A lone histidine, on a helix beside two leucines, marks the site studied here on BOLA2, a protein from flowering plants (Mesangiospermae). The binder was a nanobody.

Target sequence: MGVTKEQVESSLTSKLKPSHLEVTDTSGGCGASFVVEIVSEQFEGKRLLERHRLVNAALEEEMKEIHALSIKKAITPEQWKQQQESVEPKSEA

Starting nanobody: QVQLVESGGGSVQAGGSLRLSCAASGNTDGFATRGWFRQAPGKEREGVAALNELDGKTYYADSVKGRFTVSLDNAKNTVYLQMNSLKPEDTALYYCAADYDNDLELFLSQRGYLYWGQGTQVTVSA

Folding the sequences together gives this model.
Amino acid sequence: MGVTKEQVESSLTSKLKPSHLEVTDTSGGCGASFVVEIVSEQFEGKRLLERHRLVNAALEEEMKEIHALSIKKAITPEQWKQQQESVEPKSEA
Amino acid sequence: QVQLVESGGGSVQAGGSLRLSCAASGNTDGFATRGWFRQAPGKEREGVAALNELDGKTYYADSVKGRFTVSLDNAKNTVYLQMNSLKPEDTALYYCAADYDNDLELFLSQRGYLYWGQGTQVTVSA
Repeated sequence: MGVTKEQVESSLTSKLKPSHLEVTDTSGGCGASFVVEIVSEQFEGKRLLERHRLVNAALEEEMKEIHALSIKKAITPEQWKQQQESVEPKSEA
Repeated sequence: QVQLVESGGGSVQAGGSLRLSCAASGNTDGFATRGWFRQAPGKEREGVAALNELDGKTYYADSVKGRFTVSLDNAKNTVYLQMNSLKPEDTALYYCAADYDNDLELFLSQRGYLYWGQGTQVTVSA
């Protein structure tokens, strides 16, 4: 019916070469809405809006049919590593 | 390494104003959210105000809406909390927080934030 999760994954992998990628269809499998978490070295030195532009550019063809795309996470491998090391922040007194 | 440093706390009489600052440094490219939280003695830490860096929208707890304003200075990488019409019940240790995740349901929830400052004390006397 709409764009598949696998199509989104393939385009992001090809264009952005992520070290971690999670794509979720939030439209109940209809391919109309997706949430993306992506870790890529290509985000290094780029602020939030430019990272979002890279993702949208990688999905240029898919965006013609997708109703909604939410980028939950767009970070570098170094930022990903820092998040893994900080998963349990210490309590404050 | 991410570092968040709050400043601007202090003592003020009820009805007064204070502006808190939170300077961010280190690996801050890609932050999607900034938030302010507070913890009064004997209470759990609660969300006060937040800002979505993607669209600039702001969010406030009902108890501070209309009195507090959050803003961001991108050039200084500093988020502010302007607190007007302060009340004794605003007395608390105030923390700034930030995160890379853009999760719209967690702006005022401490679960939405991985990076925290040490806090700055605000005391409002009657």

All complexes were modeled, and the binding outcomes drawn from them are predictions, not measurements. Numbering runs sequentially along each chain, not by an antibody scheme. Each mutant was made from, and compared with, the best design so far.

## Position 30

The substitution was G to A at position 30 in CDR1, where glycine grazed target K46, L48 and R51. The calculation strongly disfavored it. No reliable pose emerged; the loop may need glycine's small size or backbone freedom.

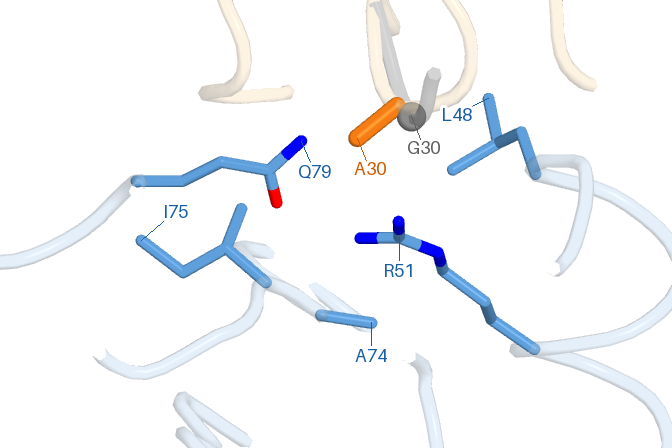
G to A at position 30, with the old residue gray, the new one orange, and target L48, R51 and A74 blue. The close-ups each come from a single predicted structure, whose polar contacts are dashed; a bond that most other predictions lack is treated as absent in the text.

## Position 27

N to Y at position 27 replaced a CDR1 residue that lay against target Q79 and hydrogen-bonded to it. This was expected to hurt badly. The mutant could not be placed with confidence, perhaps because a bulky ring could not reproduce the pairing of amides.

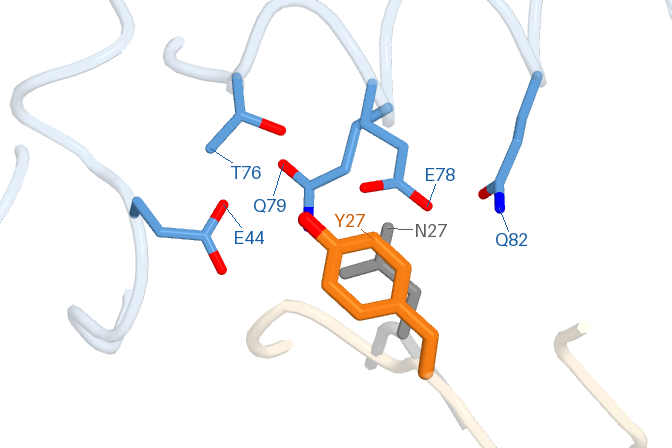
N to Y at position 27, overlaid on the earlier pose, near target E78, Q79 and Q82.

## Positions 53 and 54

In CDR2, E to N at position 53 accompanied L to W at position 54. The glutamate had brushed target L48, while the leucine rested on L48 and H52. The pair was disfavored. With no dependable pose, crowding by tryptophan was only a possible explanation.

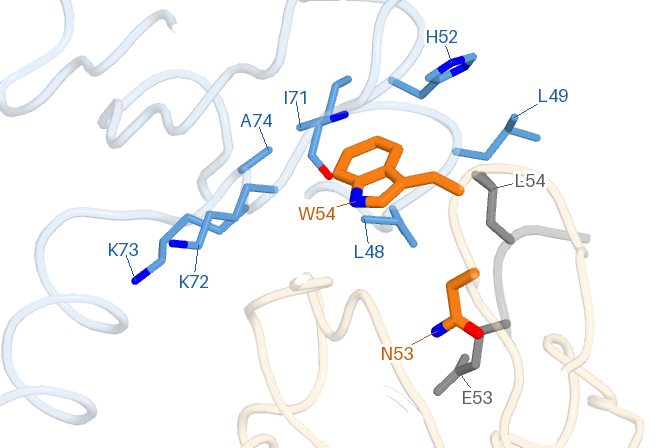
L to W at position 54 and E to N at position 53, near target L48, L49 and H52.

## Positions 32, 54, 101 and 114

This mutant combined A to P at position 32, L to R at position 54, D to G at position 101 and L to N at position 114. Binder A32 had grazed target L48, and binder L54 had contacted target L48 and H52. In CDR3, D101 had formed a salt bridge with target K73, and L114 had leaned on target Q83, S86 and P89. The calculation heavily disfavored the set. It gave no trustworthy pose from which to assign blame.

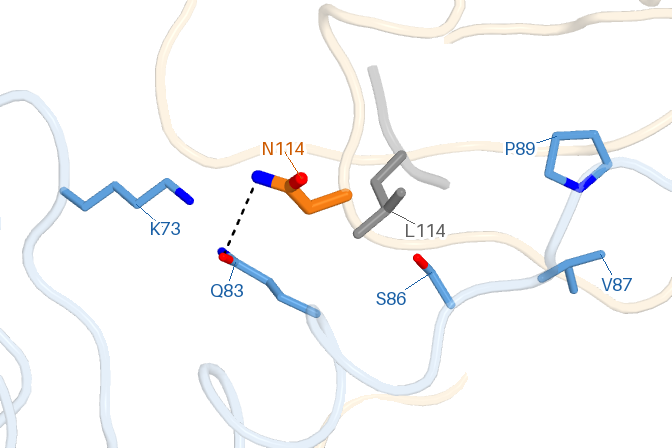
L to N at position 114, near target Q83, S86 and P89.

## Position 113

Y to S at position 113 removed a CDR3 ring that had no steady target contact. It was expected to help, and replaced the starting nanobody as the best design so far. Serine only skimmed target Q83, binder D101 moved its salt bridge from target K73 to K72, and binder L114 lost its packing against target Q83 and S86. These contacts did not clearly explain the gain.

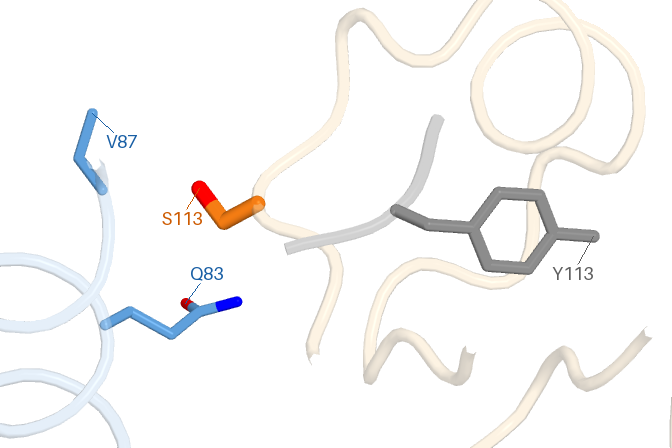
Y to S at position 113, with the old binder overlaid on the new pose, near target Q83 and V87.

## Position 27 again

N to V at position 27 replaced the amide that hydrogen-bonded to target Q79. The mutant was strongly disfavored. Valine still lay against the glutamine but could not form that bond, suggesting that packing alone was insufficient.

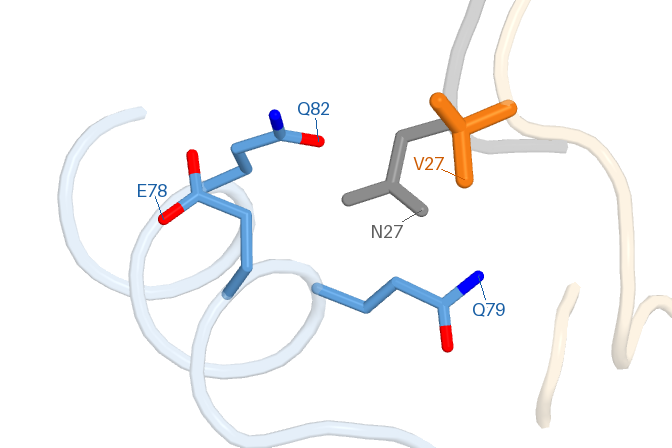
N to V at position 27, near target E78, Q79 and Q82.

## Positions 32, 33, 100 and 113

The substitutions were A to Y at position 32, T to Y at position 33, Y to W at position 100 and S to T at position 113. The alanine had touched target L48, the threonine had no steady partner, the tyrosine had spanned target K73, I75, Q79 and Q83, and the serine had skimmed Q83. The calculation favored this mutant, and all four were carried forward.

Binder Y32 packed against target L48 and H52, hydrogen-bonding to H52 and the I71 backbone. Binder W100 covered target I75, Q79 and Q83, and binder T113 met Q83. Binder Y33 made no steady contact, and the D101 salt bridge returned to target K73. The larger side chains plausibly filled the interface better, though none was tested alone here.

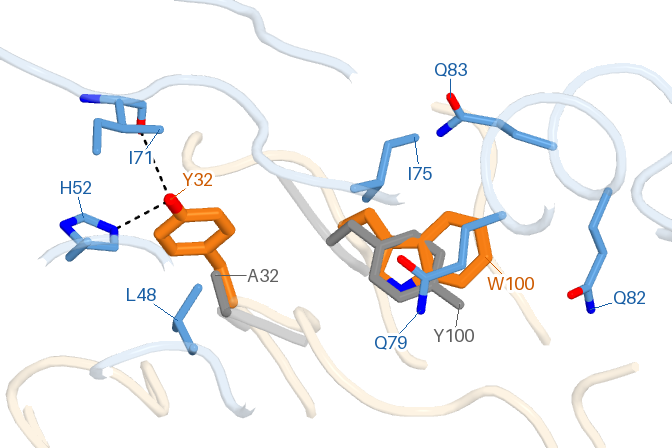
Y to W at position 100 and A to Y at position 32, near target L48, H52, I75 and Q79.

## Position 32

Y to M at position 32 replaced the ring and hydroxyl that engaged target L48, H52 and I71. It was expected to hurt greatly. Methionine kept the packing but lost the hydrogen bonds, implying that tyrosine's polar tip mattered. Binder N74 also lost its bond to target R47.

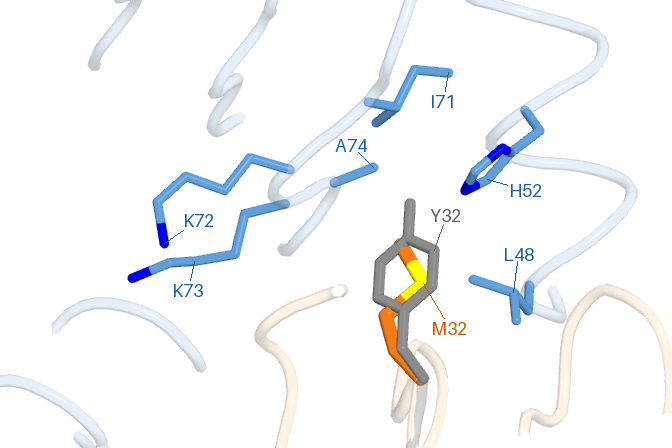
Y to M at position 32, near target L48, H52 and I71.

## Positions 27, 32, 54 and 101

Here N to I at position 27 joined Y to K at position 32, L to Q at position 54 and D to E at position 101. On the target, the asparagine had bonded to Q79, the tyrosine and leucine had shared L48 and H52, and the aspartate had paired with K73. The combination was strongly disfavored. No convincing pose remained, possibly because several anchors changed together.

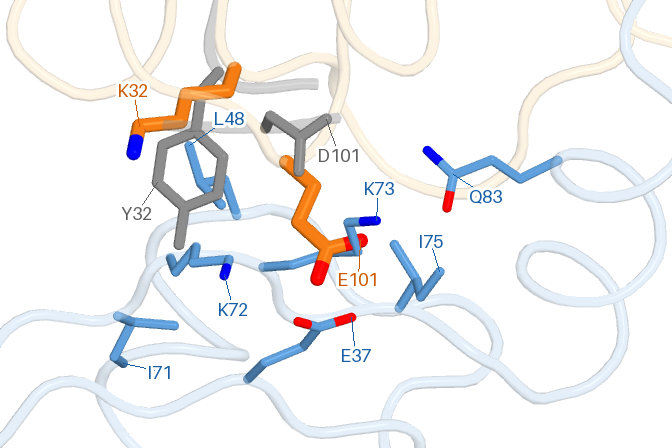
Y to K at position 32 and D to E at position 101, overlaid on the earlier pose, near target L48, I71 and K73.

## Position 30 again

G to E at position 30 put an acid where glycine had lightly touched target L48, R51 and A74. The calculation disfavored it by a wide margin. Glutamate gained a salt bridge with target R47 and a hydrogen bond to the L48 backbone, but binder N27 lost its hold on target Q79. Adding a side chain here probably disturbed the loop.

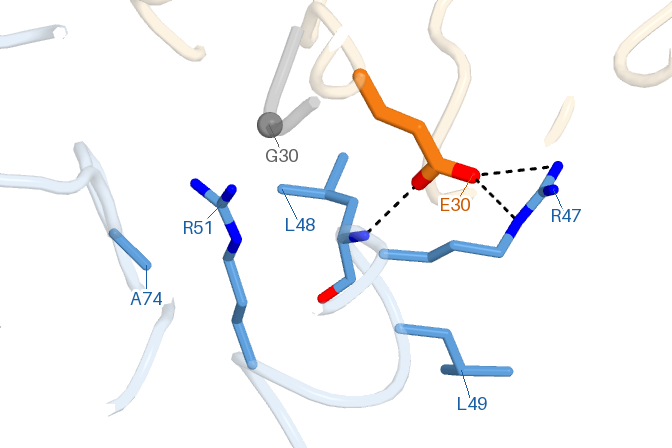
G to E at position 30, near target R47, L48 and R51.

## Positions 110 and 115

In CDR3, Q to G at position 110 came with Y to T at position 115. The glutamine had no steady contact, while the tyrosine had rested on target Q82 and S86. The pair was expected to help and became part of the best design so far. The new residues only brushed target E88 and Q82, respectively. In the binder framework, however, Q1 and the V2 backbone now reached target Q82, and R45 met target P89. Smaller residues may have let the framework approach.

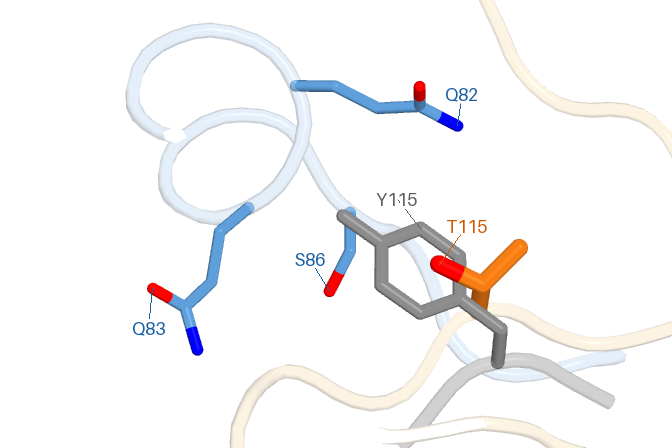
Y to T at position 115, near target Q82, Q83 and S86.

## Positions 34, 100, 113 and 115

This mutant carried R to K at position 34, W to F at position 100, T to S at position 113 and T to Y at position 115. The arginine had lacked a steady partner, and the tryptophan had covered target I75, Q79, Q82 and Q83. The threonines had, in order, hydrogen-bonded to target Q83 and grazed Q82. The calculation disfavored the set. Phenylalanine reached only target I75 and Q79, serine lost the hydrogen bond, and the binder's N-terminus left target Q82. These losses apparently outweighed gains such as tyrosine's bond to the target Q83 backbone.

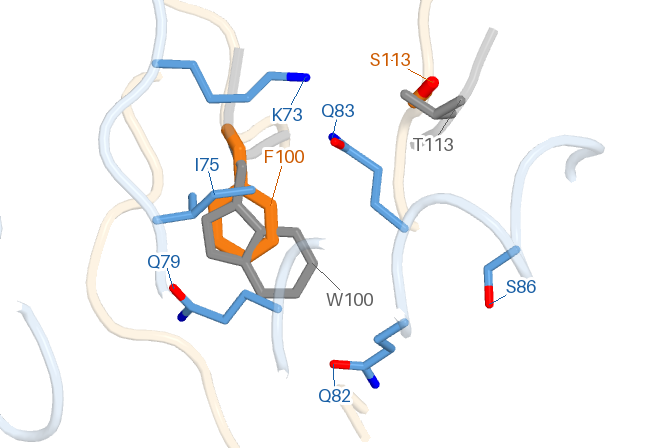
W to F at position 100 and T to S at position 113, near target I75, Q79 and Q83.

## Positions 27 and 101

N to T at position 27 and D to N at position 101 altered, respectively, the partner of target Q79 and that of target K73 and Q83. Together they were expected to hurt. Threonine scarcely reached its glutamine, and asparagine offered the lysine a hydrogen bond in place of a salt bridge. Either loss could have been responsible.

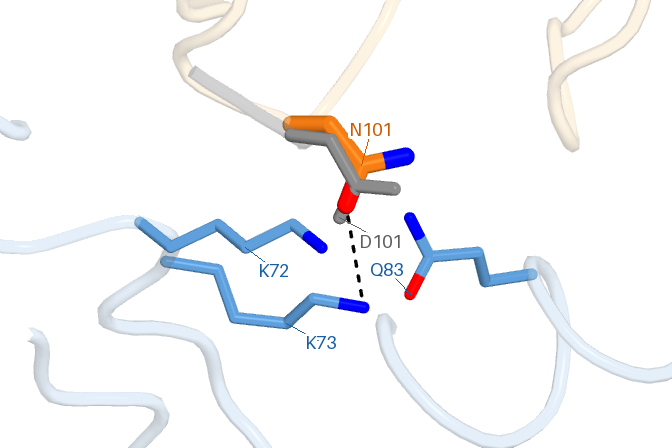
D to N at position 101, near target K72, K73 and Q83.

## Positions 32 and 102

Y to L at position 32 was paired with N to F at position 102. Both old residues had hydrogen-bonded to the target I71 backbone; the tyrosine also held target H52, and the asparagine paired backbone to backbone with target K72. The mutant was heavily disfavored. It had no reliable pose, perhaps because nonpolar side chains left polar target groups unsatisfied.

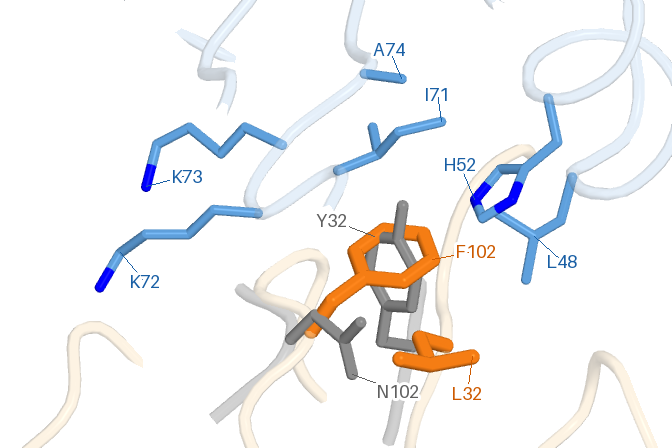
N to F at position 102 and Y to L at position 32, near target H52, I71 and K72.

## Position 100

W to T at position 100 shrank the side chain lying across target I75, Q79, Q82 and Q83. This was expected to hurt. Threonine still touched target I75 and hydrogen-bonded to K73 and Q83, but binder V2 and N27 lost their hydrogen bonds to the target. The broad ring probably helped seat the neighboring contacts.

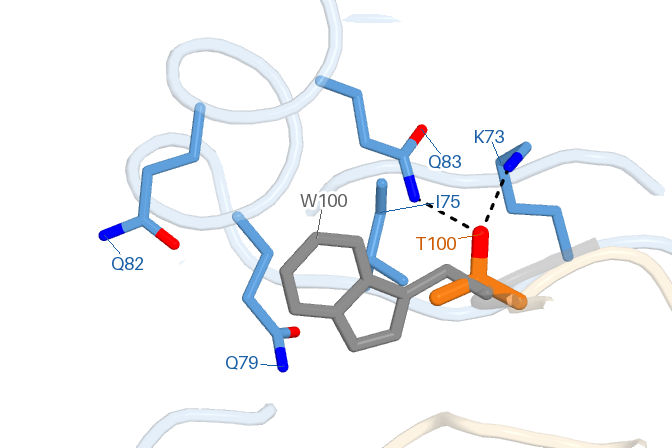
W to T at position 100, near target K73, I75 and Q83.

## Positions 32, 100, 113 and 115

The substitutions were Y to A at position 32, W to Y at position 100, T to P at position 113 and T to Y at position 115. On the target, the old tyrosine had engaged L48, H52 and I71, the tryptophan I75 and the nearby glutamines, and the threonines Q83 and, faintly, Q82. The calculation strongly disfavored this mutant. The pose shifted, alanine scarcely met target L48, and proline made no steady contact. Binder Y100 covered less of the helix, and a bond from binder Y115 to target Q82 evidently could not compensate.

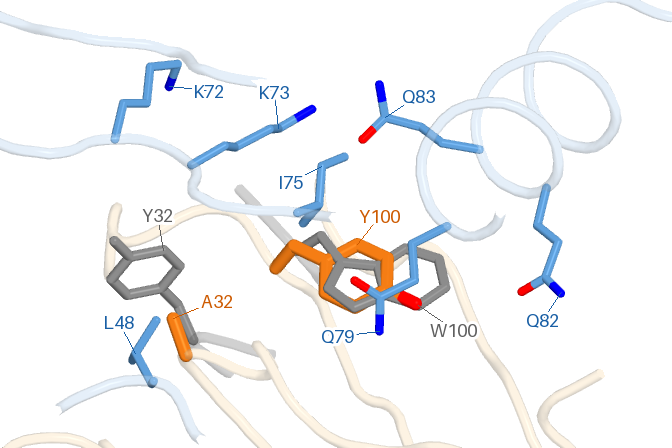
W to Y at position 100 and Y to A at position 32, near target L48, I75 and Q79.

## Positions 29, 31, 101 and 110

D to F at position 29 came with F to N at position 31, D to S at position 101 and G to R at position 110. In order, the old residues had contacted target K46, R47 and Q79, brushed L48, bonded to K73 and Q83, and grazed E88. The set was expected to hurt severely. Arginine gained a salt bridge with target E88, and phenylalanine also reached target G45. Losing the bridge to target K73 and the bonds from binder N27 to target Q79 may have cost more.

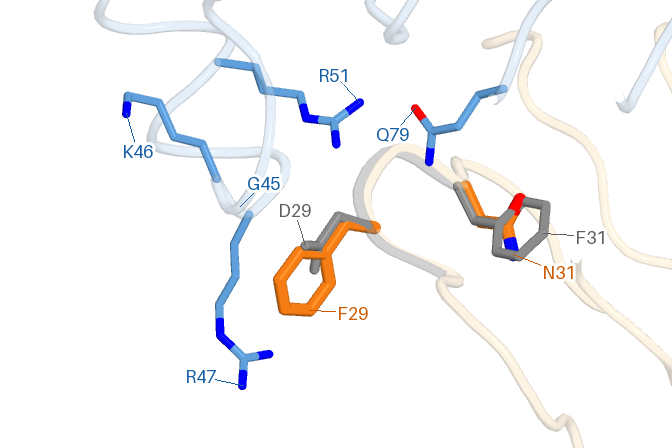
D to F at position 29 and F to N at position 31, near target G45, K46, R47 and Q79.

## The resulting design

The best design overall carried Y32, Y33, W100, G110, T113 and T115. The calculation favored it greatly over the starting nanobody, and its interface was predicted with confidence.

Final sequence: QVQLVESGGGSVQAGGSLRLSCAASGNTDGFYYRGWFRQAPGKEREGVAALNELDGKTYYADSVKGRFTVSLDNAKNTVYLQMNSLKPEDTALYYCAADWDNDLELFLSGRGTLTWGQGTQVTVSA

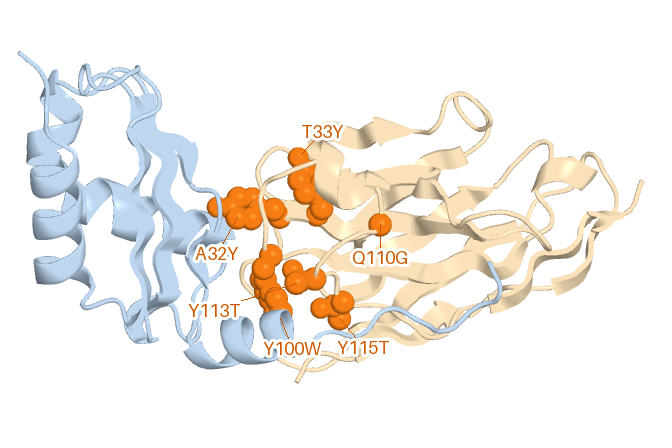
The final complex, with the target pale blue, the binder pale orange and side chains that differ from the start as orange spheres.

The predictions favored two aromatic anchors on the binder: a tyrosine at position 32 that both packs and hydrogen-bonds beside target H52, and a tryptophan at position 100 across target I75 and the glutamine-rich helix. Around them, they favored binder N27 for target Q79 and the negative charge of binder D101 for target K73. Nonpolar binder L54 suited the target's leucine patch, and polar binder N102 its strand edge, although positions 54, 101 and 102 were changed only in combination.

Small residues at binder positions 110, 113 and 115 were also favored. The predictions argued against adding a side chain to binder G30, shrinking the aromatic anchors, or replacing hydrogen-bonding side chains with nonpolar ones. New salt bridges to target R47 or E88 did not rescue mutants in which binder N27 lost its bonds to target Q79.